Researcher: The target is an RNA-binding protein from Bacillaceae, and the binder is an antibody Fv, with each chain numbered sequentially as shown.

Target: MHQLKTVEPYFAAVVRGDKTFEVRKFDRDYQIGDFLDLVHYNPETNQLGKRVTRRITYMLTDQPYVPEGYVILGMVDDVIAIPF

Starting design: VH: EVKLHQSGAELVNPGASVKISCKAPGYTLTTYTFEWVKQRPGHGLEWIGEIDSDDGALNYNEKFKDKATFTADTSSNTAYMQLSSLTSDDSAVYYCAKDYVIYWGQGTTVTVSS VL: DIELTQSPSSMYASLGERVTITCKASQDVGHHFNWFQQKPGKSPKTLIYHASYLLDGVPSRFSGSGSGQDYSLIISSLEFEDMGIYYCLQNYNPPFTFGGGTKLELK

Modeller: Structures and outcomes alike are computed, not measured: each mutation is judged by how a prediction model rates the interface with and without it.

Researcher: The first design carries H:D99S, in CDR-H3. What does swapping this acid for a small polar residue do?

Modeller: Binding is predicted to stay about the same, so the starting design remains the working design. Neither D99 nor S99 holds a steady contact with the target, which probably explains the small effect. Nearby, H:T30 gains hydrogen bonds to the target's H2 and Q3 and packs against its R28, yet this brings no clear benefit.

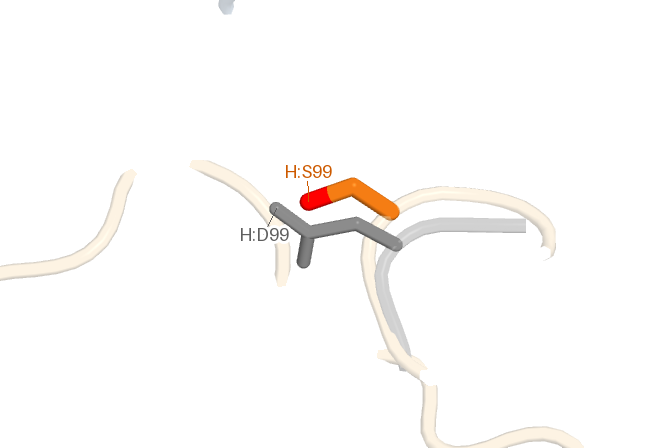
Close-up of H:D99S, old side chain gray and new one orange; no target residue is close enough to draw. Only one of the repeated predictions is pictured each time, with dashes for its possible hydrogen bonds; the text counts only contacts that most of the models share.

Researcher: Next is L:P94L, in CDR-L3. How does leucine compare with proline there?

Modeller: It is predicted to impair binding severely, and the mutation is dropped. P94 rests against the target's G49 and K50. With leucine, the model no longer settles on a confident placement, so there are no reliable new contacts to read. The old contacts alone don't explain so large a loss.

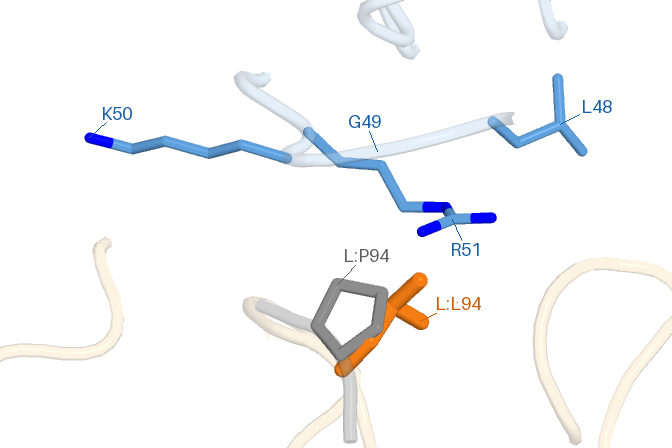
Close-up of L:P94L beside the target's L48, G49, K50 and R51.

Researcher: One residue earlier in that loop, L:N93D swaps a neutral side chain for an acid. What happens?

Modeller: No real change is predicted, and the working design stands. N93 packs against the target's K50, and D93 does the same. An acid should suit a lysine, but no salt bridge appears, which may be why the added charge earns nothing visible.

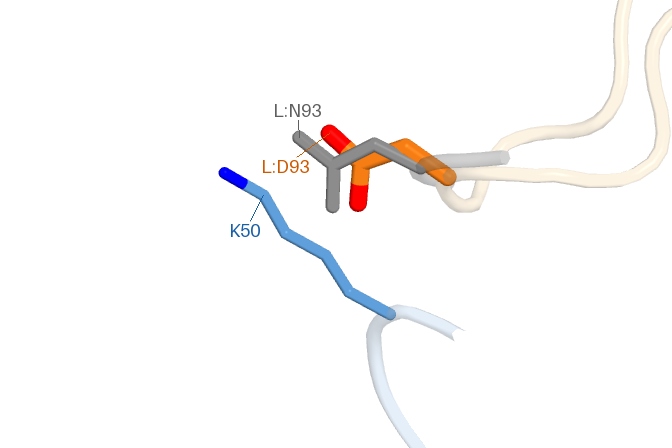
Close-up of L:N93D and the target's K50.

Researcher: H:A57K puts a long, charged side chain in CDR-H2. And this one?

Modeller: Predicted binding falls sharply, so alanine stays. A57 is a small residue packed against the target's N46 and L48. With K57 the predicted placement is no longer confident. A likely reason is size: a lysine needs far more room than an alanine in a spot that is already in close contact.

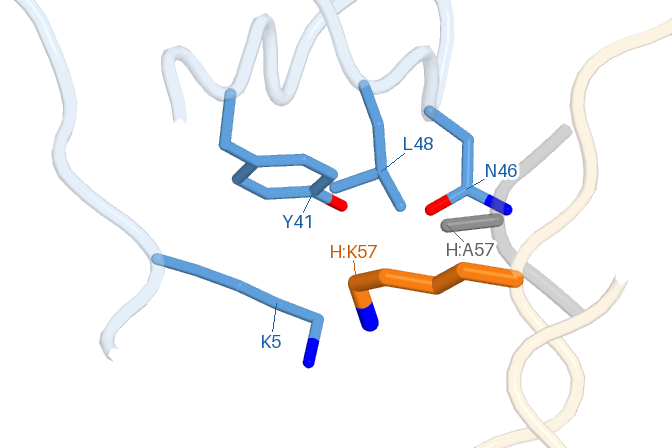
Close-up of H:A57K with the target's K5, Y41, N46 and L48.

Researcher: Back in CDR-L3, L:N91D changes an amide to an acid of similar size. What is the effect?

Modeller: Binding is predicted to hold about level, and the mutation isn't kept. The backbone of N91 hydrogen-bonds to the target's R51; D91 makes only slight contact with that arginine. The acid's negative charge near a positive R51 may offset the lost hydrogen bond, though no salt bridge is seen.

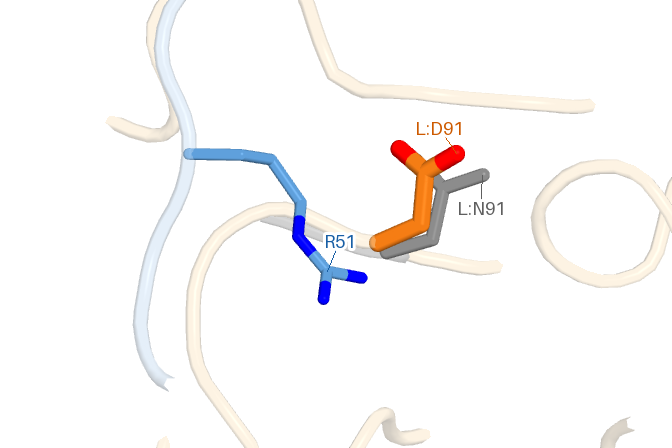
Close-up of L:N91D and the target's R51.

Researcher: H:A57L returns to the CDR-H2 alanine, this time with a bulky side chain that has no charge. Does it fare differently from lysine?

Modeller: It is also predicted to impair binding, though less drastically, and A57 is retained. The packing on the target's N46 and L48 again gives way to an uncertain placement. Since a charged and an uncharged residue both do harm, bulk is the likelier common problem.

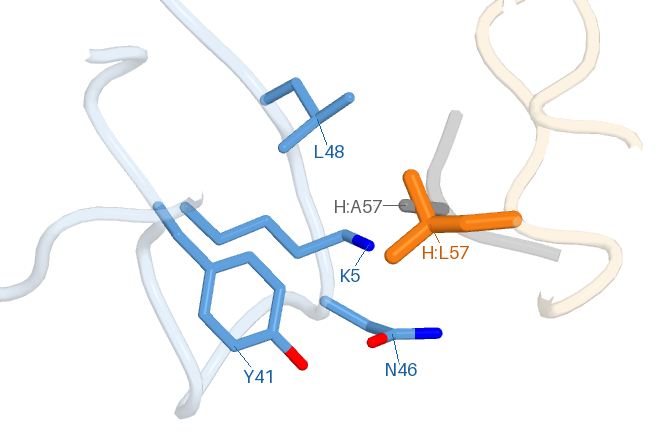
Close-up of H:A57L with the target's K5, Y41, N46 and L48.

Researcher: The neighbouring residue changes in H:L58N, from a greasy side chain to a polar one. What does the model say?

Modeller: This design is predicted to improve binding, and it becomes the working design. The backbone of residue 58 pairs with the backbones of the target's N46 and L48 both before and after, so that anchor is not what changes. H:T30 now packs on M1. Those contacts don't fully explain the gain; asparagine may simply be more at ease than leucine where the side chain has no listed contact of its own.

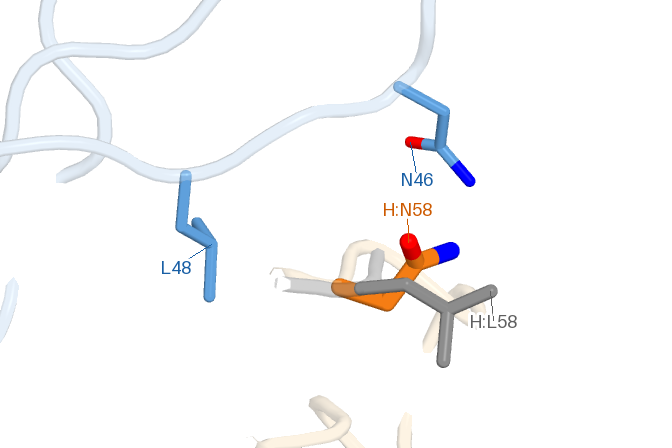
Close-up of H:L58N with the target's N46 and L48.

Researcher: With N58 in place, two mutations arrive together: H:Y100S in CDR-H3 and L:Y53E in CDR-L2. Each removes a tyrosine. What is the result?

Modeller: The pair is predicted to improve binding, and both mutations are carried forward. Y100 hydrogen-bonds to the target's Q3 and packs on Q3, D37 and R51, whereas S100 only grazes those three. E53 still packs on F35, as Y53 does. L:Y49 gains packing on M1 while H:T30 loses it. The gain comes despite thinner contact at position 100, and the pairing hides how much each mutation contributes.

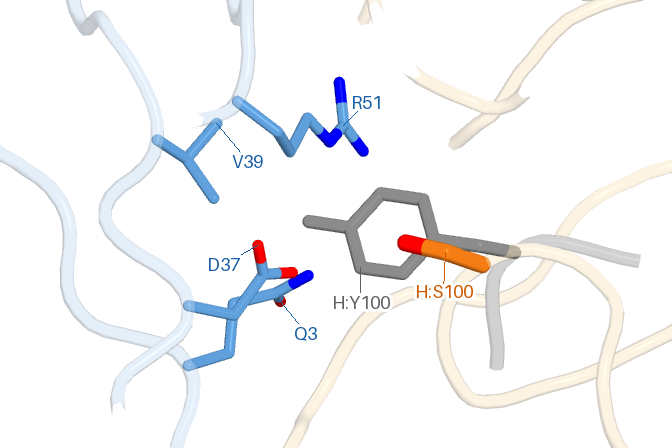
Close-up of H:Y100S with the target's Q3, D37, V39 and R51.

Researcher: The next design joins H:D52Y in CDR-H2 to L:Y49Q in the light-chain framework. How does it compare?

Modeller: About equal, by prediction, so neither mutation is adopted. D52 forms a salt bridge with the target's K5; Y52 packs on that lysine instead. Q49 has only a slight touch on M1, where Y49 packs. Elsewhere, H:T33 and H:S100 gain hydrogen bonds to Q3 and R51, while H:G56 loses its backbone bond to N46 and L:Y92 its packing on R51. Gains and losses may roughly cancel.

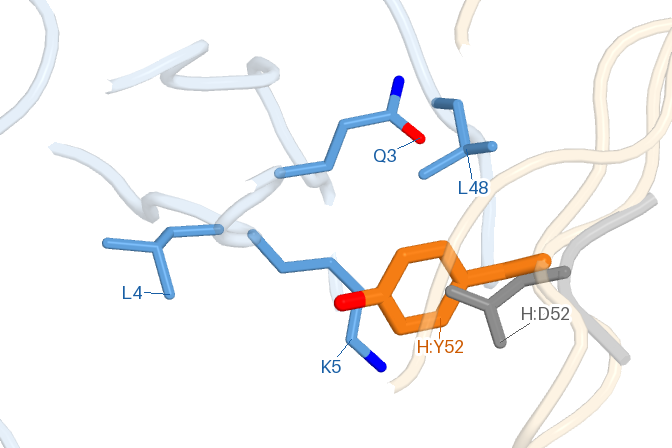
Close-up of H:D52Y with the target's Q3, L4, K5 and L48.

Researcher: What about H:T31G in CDR-H1 together with L:Y49R?

Modeller: Again there is little predicted difference, and the working design stays put. T31 packs on the target's Q3, but G31, lacking a side chain, just brushes Q3 and R28. R49 also has less hold on M1 than Y49. New hydrogen bonds from H:T33 to Q3 and from H:S100 to R51 may make up for this.

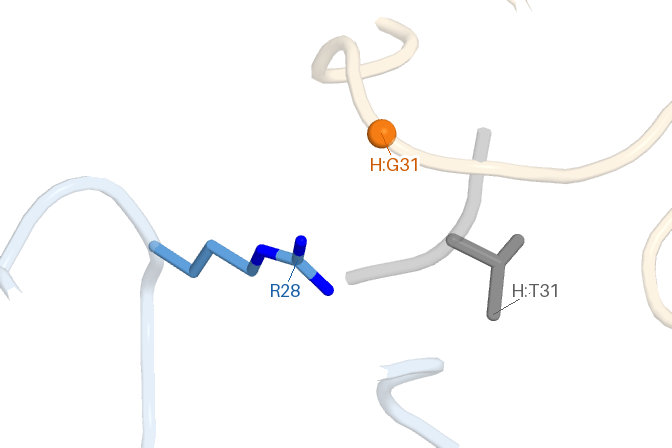
Close-up of H:T31G near the target's R28, with the old binder laid onto the new pose.

Researcher: L:N93E revisits the CDR-L3 asparagine with a longer acid than aspartate. Does the extra length matter?

Modeller: Not noticeably: predicted binding is about the same, and N93 remains. In the working design N93 has only light contact with the target's K50, and E93 packs against it more fully. Opposite charges should favour that, but as with aspartate, no salt bridge forms and no clear gain follows.

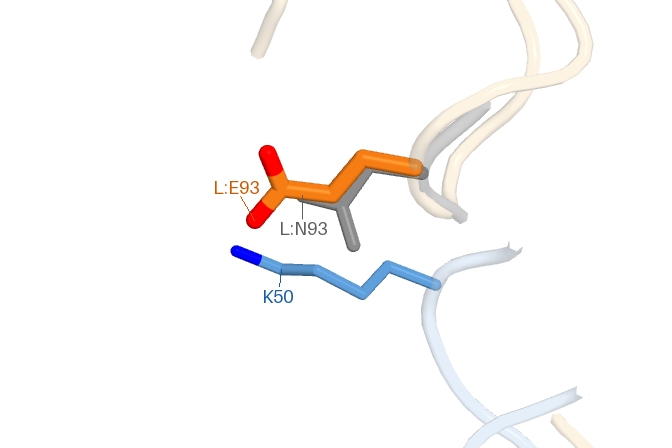
Close-up of L:N93E and the target's K50.

Researcher: H:L29V trims a greasy side chain in CDR-H1. What follows?

Modeller: The prediction barely moves, and the mutation is left out. Neither L29 nor V29 has a steady contact with the target, and the two are chemically alike, which fits a small effect. A hydrogen bond from L:H50 to the target's D78 disappears, without a visible cost.

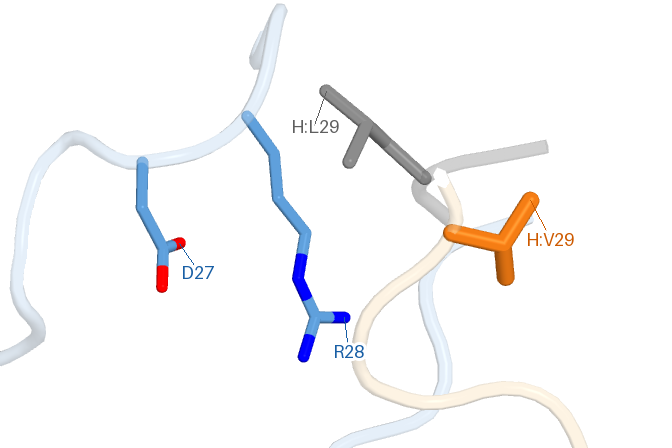
Close-up of H:L29V near the target's D27 and R28.

Researcher: Also in CDR-H1, H:Y32S replaces a large aromatic residue with a small polar one. What is the outcome?

Modeller: Binding is predicted to be much as before, so Y32 stays. It makes only marginal contact with the target's Q3 and R28, and S32 makes none that lasts. With so little contact to lose, a small effect is reasonable.

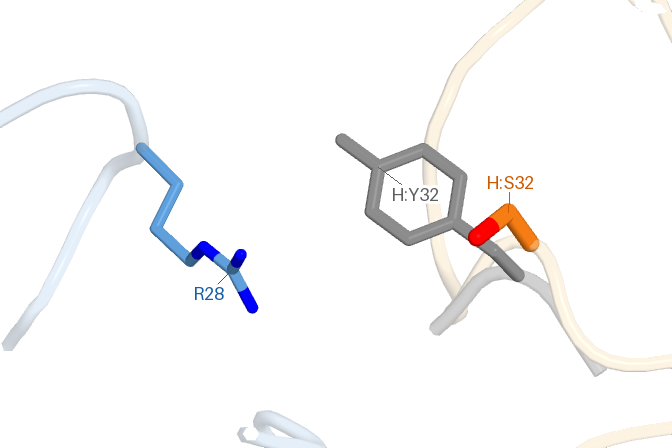
Close-up of H:Y32S and the target's R28.

Researcher: H:E50K reverses a charge in CDR-H2. How does the interface take it?

Modeller: Surprisingly well: predicted binding is about the same, though E50 is retained. E50 packs on the target's L48 and forms a salt bridge with R51. K50 keeps the packing but loses the salt bridge, as expected between two positive charges. H:S100 and the backbone of L:N91 pick up hydrogen bonds to R51, and S100 packs on it, while L:F96 loses its packing there. The new contacts may compensate.

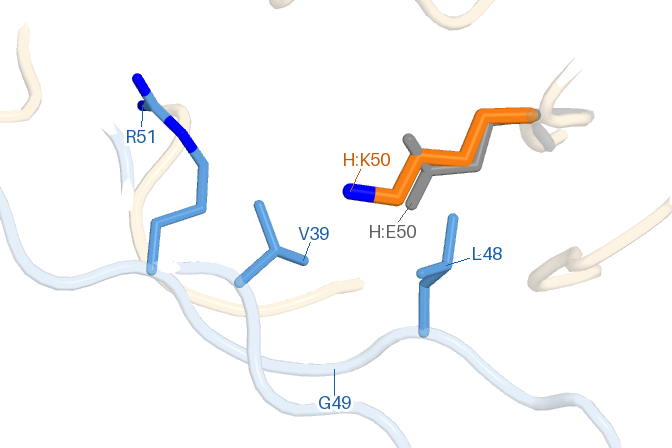
Close-up of H:E50K with the target's V39, L48, G49 and R51.

Researcher: In CDR-L1, L:H31N exchanges a histidine for a smaller polar residue. Any effect?

Modeller: None that stands out in the prediction, and H31 is kept. Both H31 and N31 pack on the target's V79, so the main contact there survives. L:H50 loses its hydrogen bond to D78, as it does with H:L29V, again with no clear penalty.

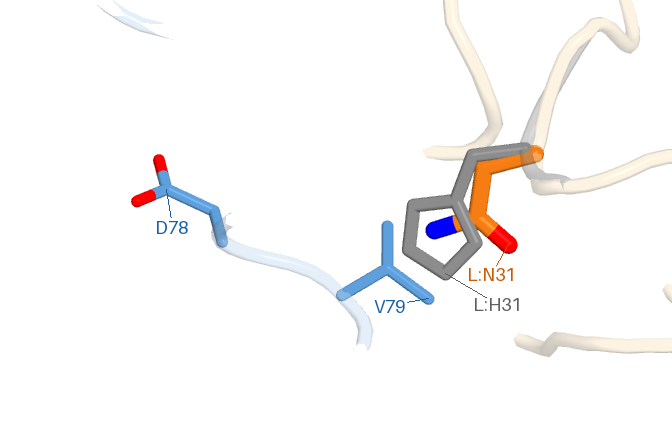
Close-up of L:H31N with the target's D78 and V79.

Researcher: H:T33I, in CDR-H1, gives up a polar group for a larger greasy side chain. What does that do?

Modeller: It is predicted to improve binding, and I33 joins the working design. T33 hydrogen-bonds to the target's Q3 and packs on it. I33 gives up that bond but packs on Q3, V39 and L48, and a greasy side chain plausibly suits the valine and leucine. Around it, H:E35 gains a salt bridge with R51, H:N59 packs on L48, and H:S100 hydrogen-bonds to D37. L:H50 loses its bond to D78, and L:Y92 its packing on R51.

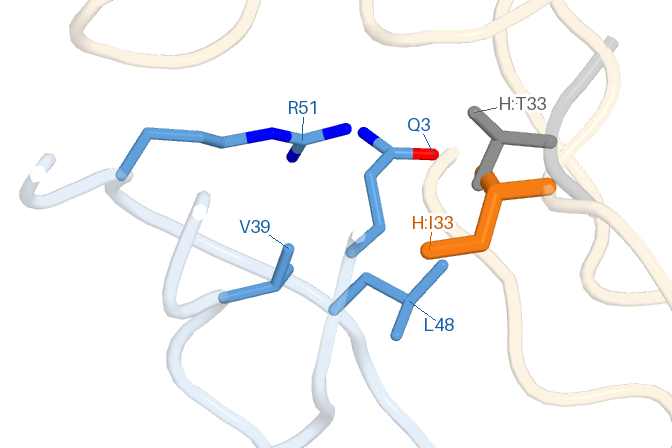
Close-up of H:T33I with the target's Q3, V39, L48 and R51.

Researcher: H:D99S comes up again, now on a working design with I33, N58 and S100 on the heavy chain and E53 on the light. Does the new setting alter the answer?

Modeller: No, binding is still predicted to be about the same, and D99 stays. Here both D99 and S99 lightly touch the target's M1 and Q3. The contact is equally faint either way, which suits the lack of effect.

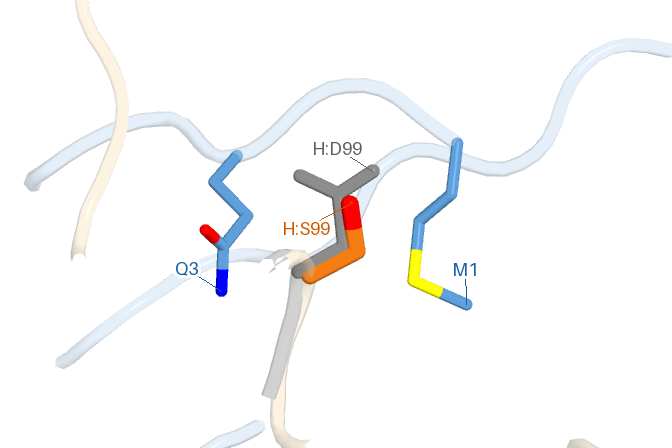
Close-up of H:D99S with the target's M1 and Q3.

Researcher: And L:G30I, which adds a bulky greasy side chain in CDR-L1?

Modeller: Predicted binding is essentially unchanged, and G30 remains. G30 only skims the target's V79, and I30 has no steady contact at all. The added side chain evidently finds no lasting partner on the target, so it has little to offer.

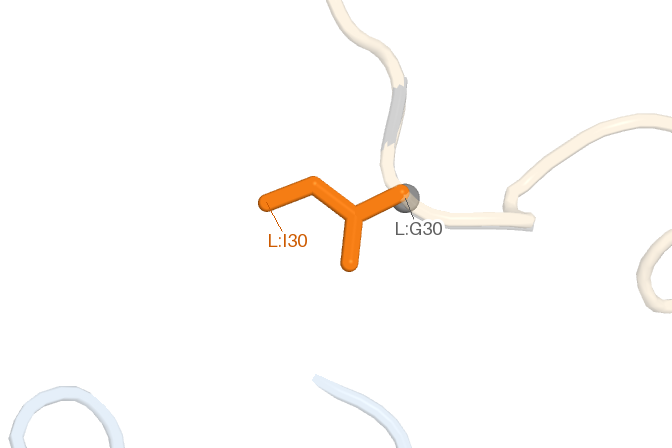
Close-up of L:G30I; no target residue is close enough to draw.

Researcher: Which design comes out best overall?

Modeller: The working design with H:T33I, H:L58N, H:Y100S and L:Y53E, predicted to bind far better than the starting one.

Final design: VH: EVKLHQSGAELVNPGASVKISCKAPGYTLTTYIFEWVKQRPGHGLEWIGEIDSDDGANNYNEKFKDKATFTADTSSNTAYMQLSSLTSDDSAVYYCAKDSVIYWGQGTTVTVSS VL: DIELTQSPSSMYASLGERVTITCKASQDVGHHFNWFQQKPGKSPKTLIYHASELLDGVPSRFSGSGSGQDYSLIISSLEFEDMGIYYCLQNYNPPFTFGGGTKLELK

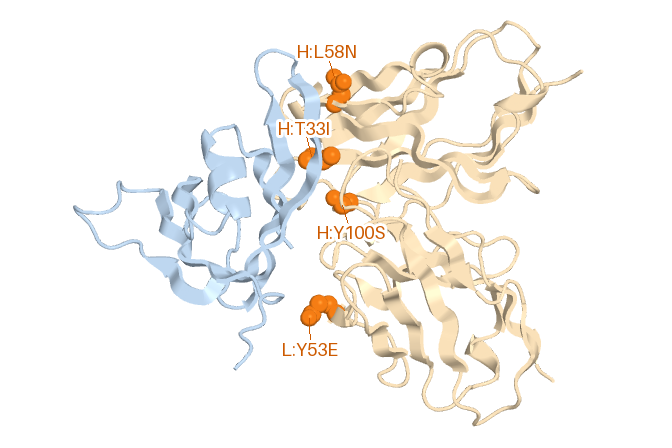
The whole final complex, target pale blue and binder pale orange, with the side chains that differ from the start as orange spheres.

Researcher: What does this target want from a binder?

Modeller: The predictions favor a greasy side chain at H:33, where isoleucine packs on the target's Q3, V39 and L48. At H:58 they favor asparagine over leucine, while the backbone there pairs with N46 and L48. H:57 should stay small, since lysine and leucine both do harm. L:94 should stay proline, at least rather than leucine.

Serine at H:100 and glutamate at L:53 are favored only as a pair, so their separate worth is unknown.

The target's K5 and R51 are positive, and the final design meets them with acids: H:D52 and H:D55 at K5, H:E35 and H:E50 at R51. That is sensible charge pairing, but not proven essential, because H:E50K and H:D52Y, the latter tested alongside L:Y49Q, cost little. L:H32 also contacts R51, V52 and T53, though no mutation tests it.

The substitutions tried at H:29, H:32, H:99, L:30, L:31, L:91 and L:93 change little, so those positions look tolerant. Above all, avoid bulk at H:57 and leucine at L:94, and don't expect an extra contact or charge to improve predicted binding by itself.